# Lecture Notes: Mutating a Minibinder against an AbrB/MazE/SpoVT Family Domain

The target is an AbrB/MazE/SpoVT family DNA-binding domain-containing protein from Paenibacillaceae.

Target sequence: MAVTAKSGKYFYAWSRILADGSFYLPDQALQEYGIHPDSQIILMTGRNTVRGFSVVCKEMIANSPLAAVFASIPQLRQLAVPEGETITFKERTFCWVHLNCNRYFTLPPGTWEQFGLKPGDRLLSLRATHLAFNNLLEGPFIEQAKQIPDLTAYG

Starting binder, the first template: MSEEEYFREAMRRVLKRLGLSKEDRRALRRFAKSVGKMSAEEFFDIMDSPLGRKVEKALKEKLKASFISDVSLRYILLVAFEGEEDDE

Computed backbone of the complex, before any changes:
């Protein structure tokens, strides 16, 4: 189950990248961010990608001040880039992907590597902002989450 | 105090401790409130500027985060400047 840490940070779950490159997104995160199974999501990084990614839904972007930003990146606007392929813009990595009805998406190993990740890695899914949630391999929140025995783990 | 108000005040304190000039503070406020009217080039150029990098570093340290997405950083700034009026 999801847990609010002592620091006030909200952790949804652990999720492990499966051998076939599939990754589960916690249902509570999807519900909170209005992300429907069987829909399109965008994975993105910040400027200096560490080991992880943010999840943003297409609908949230369209209804936010970031709509104009994403519309000005032609490959994202048109979804012309194949699913699971990355786009780099100003040192940020973007990738759209289909989230299936069972709340999994799948990426090839090369794409995972561009996020600094590989099959077998266990990520912490946690709240970031009202627009996006994060999935992290490392950082100070990982140690906090390890101290929570009831935090759900997928994969 | 609500969790939202506590977060807002904490973020305002971070920005205050940076000792930003009046011009830099005004620039950040305009950025936070005008994102919907700027291109990706313009948006990321501001994020990559010395000012944007300074703010990002301070927020990462306060939140103990390994990274903050540009979406999250812009949202944090919007929260921190809530209720402040633009200067002319």
């Amino acid at each position: 189950m999801a847990v609010t840490a002592k620091s006030g940070k909200y952790f949804y779950a652990w999720s492990r990248i499966l051998a076939d490159g599939s990754f589960y997104l916690p249902d509570q995160a999807l519900q909170e961010y209005g992300i429907h199974p069987d829909s399109q999501i965008i994975l993105m990084t910040g400027r200096n990608t560490v080991r992880g990614f943010s999840v943003v839904c297409k609908e949230m972007i369209a209804n936010s001040p970031l709509a104009a930003v994403f519309a000005s990146i032609p490959q994202l606007r048109q979804l012309a880039v194949p699913e699971g392929e990355t786009i780099t813009f100003k040192e940020r990595t973007f990738c759209w992907v289909h989230l299936n009805c069972n709340r999994y998406f799948t990426l090839p190993p090369g794409t995972w590597e561009q996020f600094g990740l590989k099959p077998g890695d266990r990520l912490l899914s946690l709240r970031a902002t009202h627009l996006a949630f994060n999935n992290l391999l490392e950082g100070p929140f990982i140690e906090q989450a390890k101290q929570i025995p009831d935090l759900t783990a997928y994969g | 105090m609500s969790e939202e108000e506590y977060f807002r005040e904490a973020m305002r304190r971070v920005l205050k401790r940076l000792g930003l000039s009046k011009e830099d503070r005004r620039a950040l406020r305009r950025f936070a409130k005008s994102v919907g009217k700027m291109s990706a080039e313009e948006f990321f150029d501001i994020m990559d500027s010395p000012l944007g990098r300074k703010v990002e570093k301070a927020l990462k340290e306060k939140l103990k985060a390994s990274f903050i997405s540009d979406v999250s950083l812009r949202y944090i700034l919007l929260v921190a400047f809530e209720g402040e009026e633009d200067d002319e």

Nobody measured binding here; the structures and the effects of the mutations alike were computed by a structure prediction model.

## 1. Arg53 to Gln, Asp70 to Trp and Tyr75 to Trp

The complex between the target and the Arg53 to Gln, Asp70 to Trp, Tyr75 to Trp variant was predicted to bind less tightly than the template. In the binder's helix 4, Arg53 had lain against the target's Arg47 despite their like charges. In helix 5, Asp70 had formed a salt bridge with the target's Arg92, and Tyr75 had packed against Thr129 and His130. None of the three replacements could be placed reliably. Losing the negative charge opposite Arg92 may have contributed, but the trial cannot divide the blame. The template stayed unchanged.

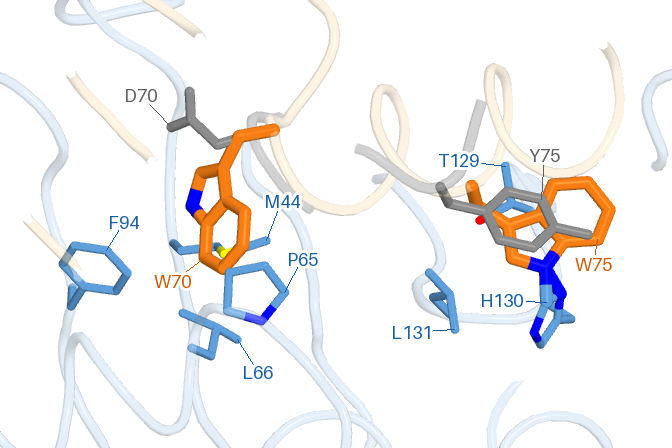
Close-up of Asp70 to Trp and Tyr75 to Trp, with the old side chains in gray, the new ones in orange and target residues, including Leu66, Thr129 and His130, in blue. These views use one predicted model apiece and draw its polar contacts as dashes; the description keeps to bonds found in a majority of the models.

## 2. Phe43 to Met

Provided Phe43 to Met was present, the binder's hold on the target was predicted to loosen. Phe43, in helix 3, had rested on the target's Leu66 and Val69, a greasy patch. The model gave no trustworthy position for Met43. Methionine is also nonpolar, so the missing aromatic ring is a plausible reason for the loss. The mutation was dropped.

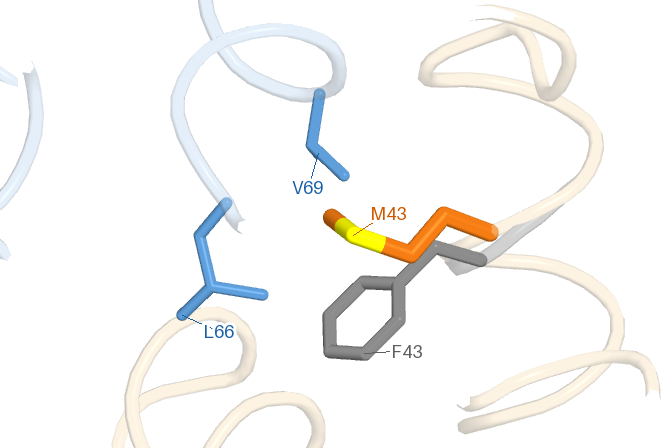
Close-up of Phe43 to Met beside the target's Leu66 and Val69.

## 3. Glu56 to Arg

Glu56 to Arg was expected to weaken binding. Glu56, in helix 4, had made a salt bridge with the target's Arg47. Arg56 had no dependable placement, but the swap put a positive charge where a negative one had faced a positive partner, so repulsion probably replaced attraction. The template kept Glu56.

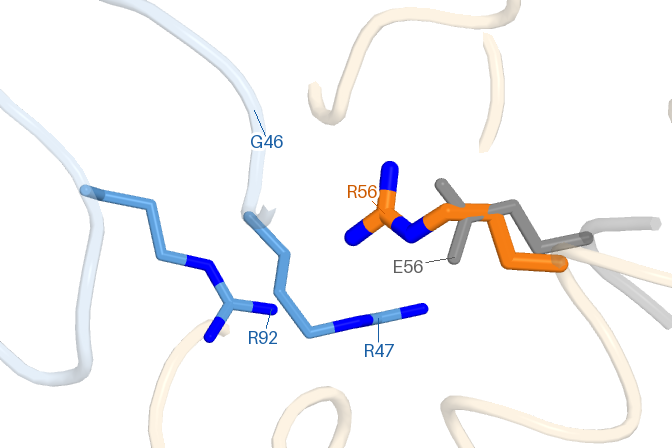
Close-up of Glu56 to Arg, laid onto the earlier design's pose, with the target's Gly46, Arg47 and Arg92.

## 4. Lys64 to Gly, Ser66 to Asp and Leu78 to Tyr

With Lys64 to Gly, Ser66 to Asp and Leu78 to Tyr in place, the target was predicted to be engaged better than by the template. Lys64 and Ser66 sat in a loop at the interface's edge: the first made slight contact with the target's Pro140 and Phe141, the second with Val50, Glu138, Gly139 and Pro140. Gly64 kept only a marginal contact with Phe141, and Asp66 had no lasting one.

Leu78, in helix 5, had touched nothing consistently, whereas Tyr78 packed against the target's Pro65. Elsewhere, the binder's Phe7 gained His130, while Met47 lost a backbone hydrogen bond to Arg47 and Val71 lost Leu131. The larger, aromatic Tyr78 is the clearest local gain, though the trial does not isolate its effect. All three mutations entered the template.

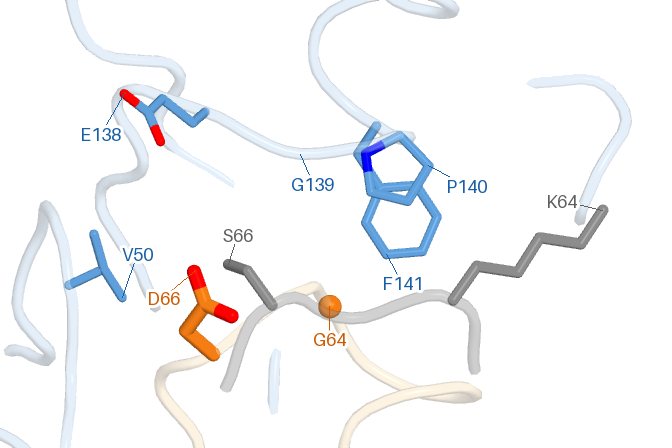
Close-up of Lys64 to Gly and Ser66 to Asp near the target's Val50, Glu138, Gly139, Pro140 and Phe141.

## 5. Met38 to Tyr

The complex formed by the target and the binder bearing Met38 to Tyr was likely looser than with the template, according to the prediction. Met38, in a loop, had only grazed the target's Ala68 and Val69; Tyr38 held no steady contact. The binder's Ala40 also lost its packing on Val69, although Met47 regained its backbone hydrogen bond to Arg47. Tyrosine's greater bulk may have disturbed this stretch. Met38 was retained.

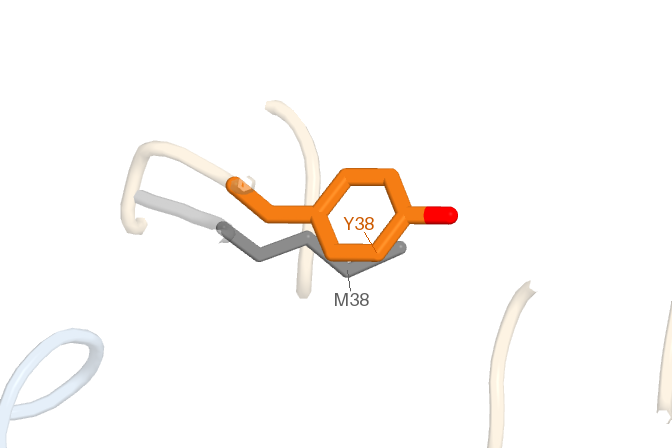
Close-up of Met38 to Tyr, where no target residue is close enough to be drawn.

## 6. Phe43 to Lys

The complex between the target and the Phe43 to Lys variant was predicted to bind much less tightly than the template. In the current template, Phe43 packed on the target's Val69. Lys43 could not be placed with confidence. A charged side chain is poorly suited to a nonpolar patch, which may explain why this loss was large where methionine's was plain. Phe43 stayed.

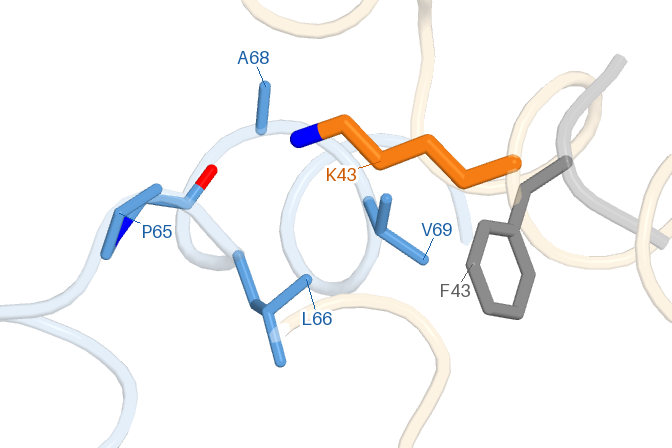
Close-up of Phe43 to Lys, laid onto the earlier design's pose, with the target's Pro65, Leu66, Ala68 and Val69.

## 7. Ala40 to Lys, Glu41 to Ser and Phe44 to Met

Provided Ala40 to Lys, Glu41 to Ser and Phe44 to Met were present together, the binder's hold on the target was predicted to loosen greatly. All three positions lie in helix 3. Ala40 had packed among the target's Val69, Ile73 and Phe89, with a backbone hydrogen bond to Ser72. Glu41 had paired with Lys90, and Phe44 had covered Phe89, Lys90, Arg92 and Phe94. No new side chain settled into a credible position. Placing a long, charged lysine among nonpolar residues was probably costly, but the shares of the three changes remain unknown. None was kept.

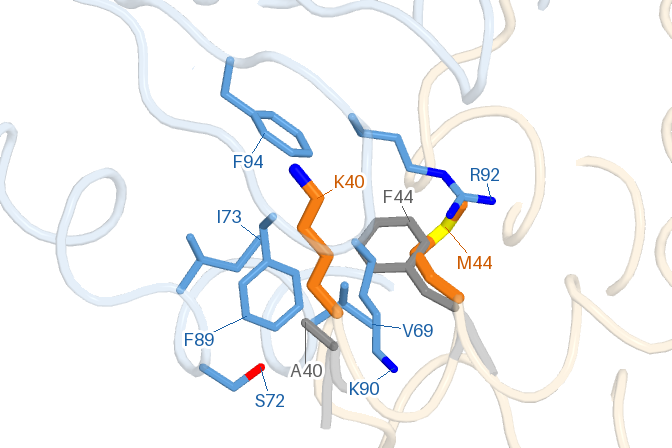
Close-up of Ala40 to Lys and Phe44 to Met, laid onto the earlier design's pose, with the target's Val69, Ile73, Phe89 and Arg92 among the residues drawn.

## 8. Gly52 to Met

Gly52 to Met was expected to improve binding. This helix 4 residue made no steady contact with the target before or after. Changes appeared elsewhere: the binder's Ala65 gained Phe141, Asp66 gained Pro140 and Arg74 gained Pro65. Against that, Phe7 lost His130, Glu56 lost its salt bridge with Arg47, and Phe67 lost the target's own Gly52. Gains and losses were mixed, so the contacts do not explain the benefit. Met52 joined the template.

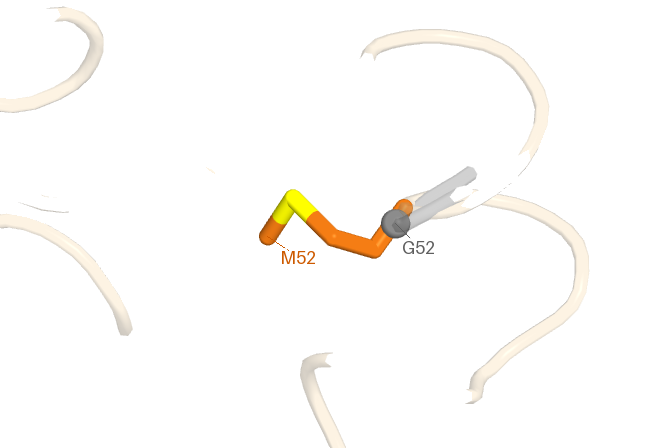
Close-up of Gly52 to Met, where no target residue is close enough to be drawn.

## 9. Tyr75 to Phe

With Tyr75 to Phe in place, the target was predicted to be engaged worse than by the template. Tyr75 had packed on the target's Thr129 and His130; Phe75 kept no lasting contact, and the whole pose shifted. Glu56 recovered its salt bridge with Arg47, and Asp70 gained packing and a hydrogen bond to Thr129. However, Phe7 lost Thr129, Ala65 lost Phe141 and Asp66 lost Pro140. Phenylalanine differs only by lacking the hydroxyl, so that polar group seems to matter here. Tyr75 remained.

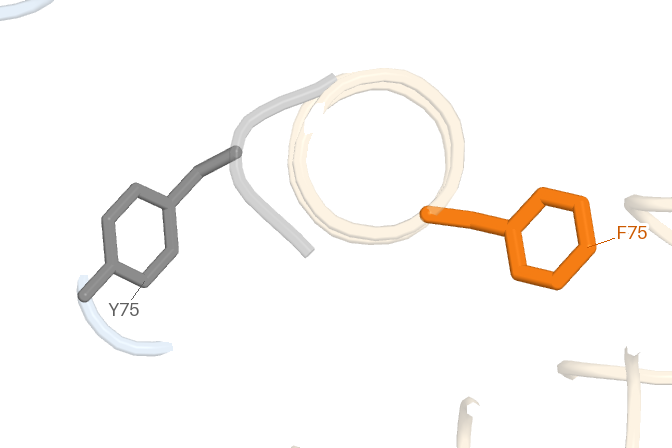
Close-up of Tyr75 to Phe, with the old binder laid onto the new pose and no target residue close enough to be drawn.

## 10. Val71 to Leu

The complex formed by the target and the binder bearing Val71 to Leu was likely looser than with the template, the model indicated. In helix 5, Val71 had packed on the target's Leu66, Phe70 and Leu131. Leu71 kept the first two but exchanged Leu131 for Met44. Near the binder's start, Glu3 lost Arg127, and Phe7 lost Ala128 and Thr129. Both side chains are nonpolar, so leucine's extra size may have fitted less well. Val71 was kept.

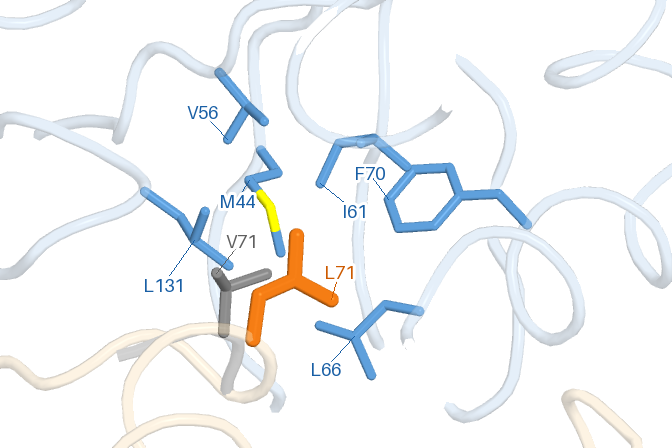
Close-up of Val71 to Leu among target residues including Met44, Leu66, Phe70 and Leu131.

## 11. Gly36 to Leu, Arg53 to His and Asp70 to Asn

The complex between the target and the Gly36 to Leu, Arg53 to His, Asp70 to Asn variant was predicted to bind much less tightly than the template. In a loop, Gly36 had skimmed the target's Pro65 and Ala68, and Leu36 packed on Pro65. Arg53 had sat near the like-charged Arg47, but His53 touched nothing steadily. Asp70's salt bridge with Arg92 became a hydrogen bond from Asn70.

The pose shifted. The binder's Ile68 gained a backbone-to-backbone hydrogen bond with Gly46 and packing on the target's Gly52 and Phe53, while Phe7 lost Ala128 and Thr129 and Ala65 lost Phe141. Neutral asparagine cannot replace aspartate's charge, a possible factor among three. The template was unaltered.

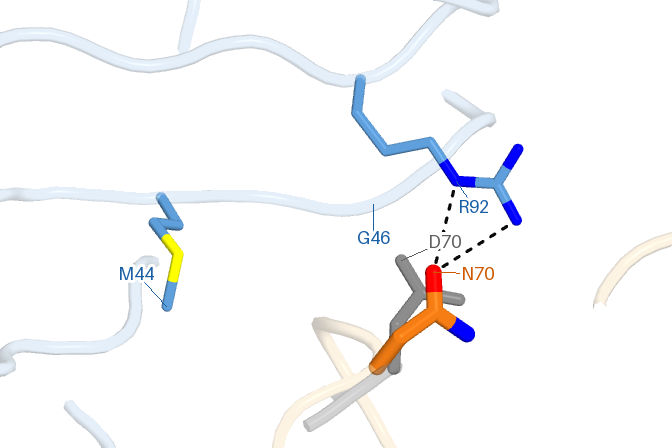
Close-up of Asp70 to Asn with the target's Met44, Gly46 and Arg92.

## 12. Ala40 to Ser

Provided Ala40 to Ser was present, the binder's hold on the target was predicted to loosen. Ser40 kept the packing on the target's Val69, Ile73 and Phe89 and the backbone hydrogen bond to Ser72. It even added packing and another hydrogen bond to Ser72. The contacts therefore do not account for the loss, though a polar group in largely nonpolar surroundings may carry a cost. Ala40 was retained.

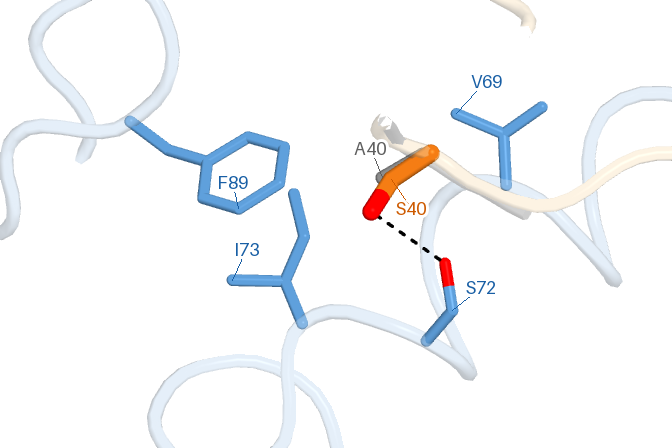
Close-up of Ala40 to Ser with the target's Val69, Ser72, Ile73 and Phe89.

## 13. Arg74 to His

Arg74 to His was expected to improve binding. Arg74, in helix 5, had packed on the target's Pro65; His74 packed on Leu66 instead. Glu4 gained Ala5 and Val71 gained Ala132, but Glu3 lost Arg127, and Phe7 lost Ala128 and Thr129. The smaller histidine may sit better beside nonpolar Leu66, although the mixed contacts leave this uncertain. His74 entered the template.

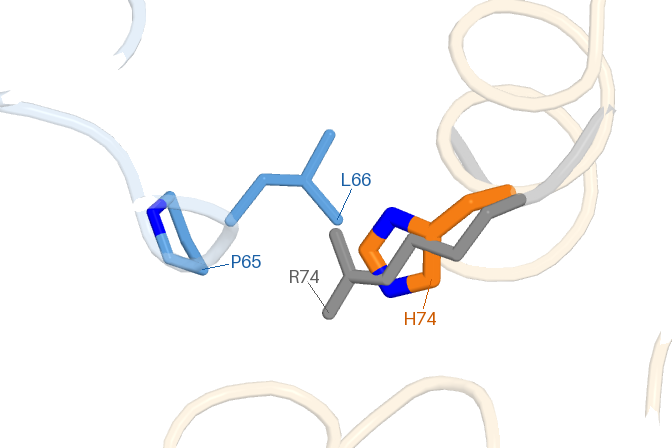
Close-up of Arg74 to His with the target's Pro65 and Leu66.

## 14. Phe44 to Met, Arg53 to Lys and Ser72 to Leu

With Phe44 to Met, Arg53 to Lys and Ser72 to Leu in place, the target was predicted to be engaged far worse than by the template. Met44 retained the target's Phe89, Lys90, Arg92 and Phe94 but lost Ile73. Arg53 had packed on Arg47, whereas Lys53 had no stable contact. In helix 5, Ser72 had both packed on and hydrogen-bonded to Thr129; Leu72 only packed.

Phe67 gained Leu136, but Glu4 lost Ala5, Val71 lost Ala132 and Ile76 lost Thr129. Leucine's nonpolar side chain cannot form a hydrogen bond, which may be part of the cause. The three effects cannot be separated, and none of the mutations was adopted.

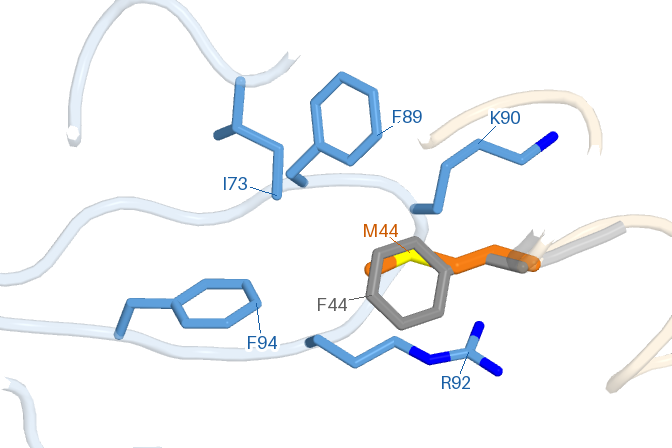
Close-up of Phe44 to Met with the target's Ile73, Phe89, Lys90, Arg92 and Phe94.

## 15. Lys16 to Arg

The complex formed by the target and the binder bearing Lys16 to Arg was likely about the same as with the template, by the model's estimate. Neither side chain, in helix 1, made steady contact with the target. Both are positively charged, so little change is unsurprising. Lys16 stayed.

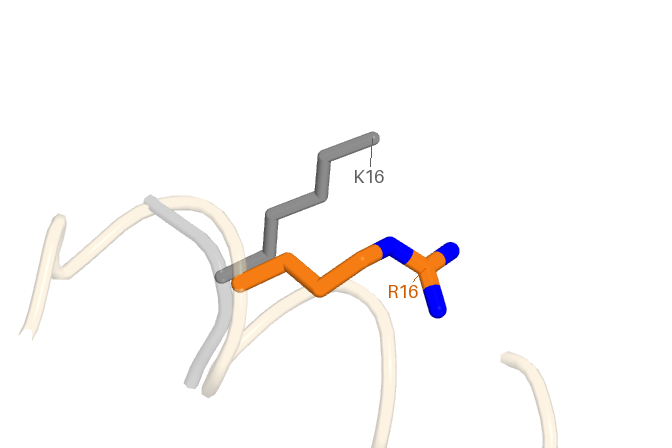
Close-up of Lys16 to Arg, where no target residue is close enough to be drawn.

## The final design

The overall best was the variant from trial 13, predicted to bind far better than the starting design. It carried Gly64, Asp66, Tyr78, Met52 and His74.

Final sequence: MSEEEYFREAMRRVLKRLGLSKEDRRALRRFAKSVGKMSAEEFFDIMDSPLMRKVEKALKEKLGADFISDVSLHYILYVAFEGEEDDE

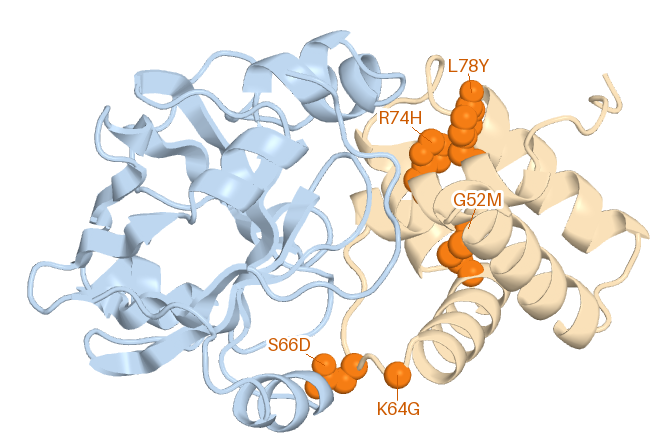
The whole final complex, with the target in pale blue, the binder in pale orange and the side chains that differ from the start as orange spheres.

## What this target wants from a binder

The predictions favored a nonpolar core on helix 3. Position 43 called for phenylalanine over methionine and, by a wider margin, over lysine. Position 40 favored small, nonpolar alanine. Phe44 appeared valuable, but both methionine trials included other mutations.

Around that core, the target's Arg47, Lys90 and Arg92 favored acidic partners. Glu41, Asp45, Asp48, Glu56 and Asp70 filled this role in the final model. Only Glu56 was tested alone, and reversing its charge was unfavorable. Arg53 remains unresolved, since each replacement came with others.

On helix 5, the predictions favored valine at 71 and tyrosine, hydroxyl included, at 75. Ser72 offered a hydrogen bond to Thr129, though its value was not isolated. Histidine at 74 was favored over arginine, and methionine at 52 over glycine without any direct contact to explain it. The gains at 64, 66 and 78 belong to a group.

The patterns to avoid were a positive charge facing Arg47, a lysine in the nonpolar patch, and added bulk at positions 38 or 71.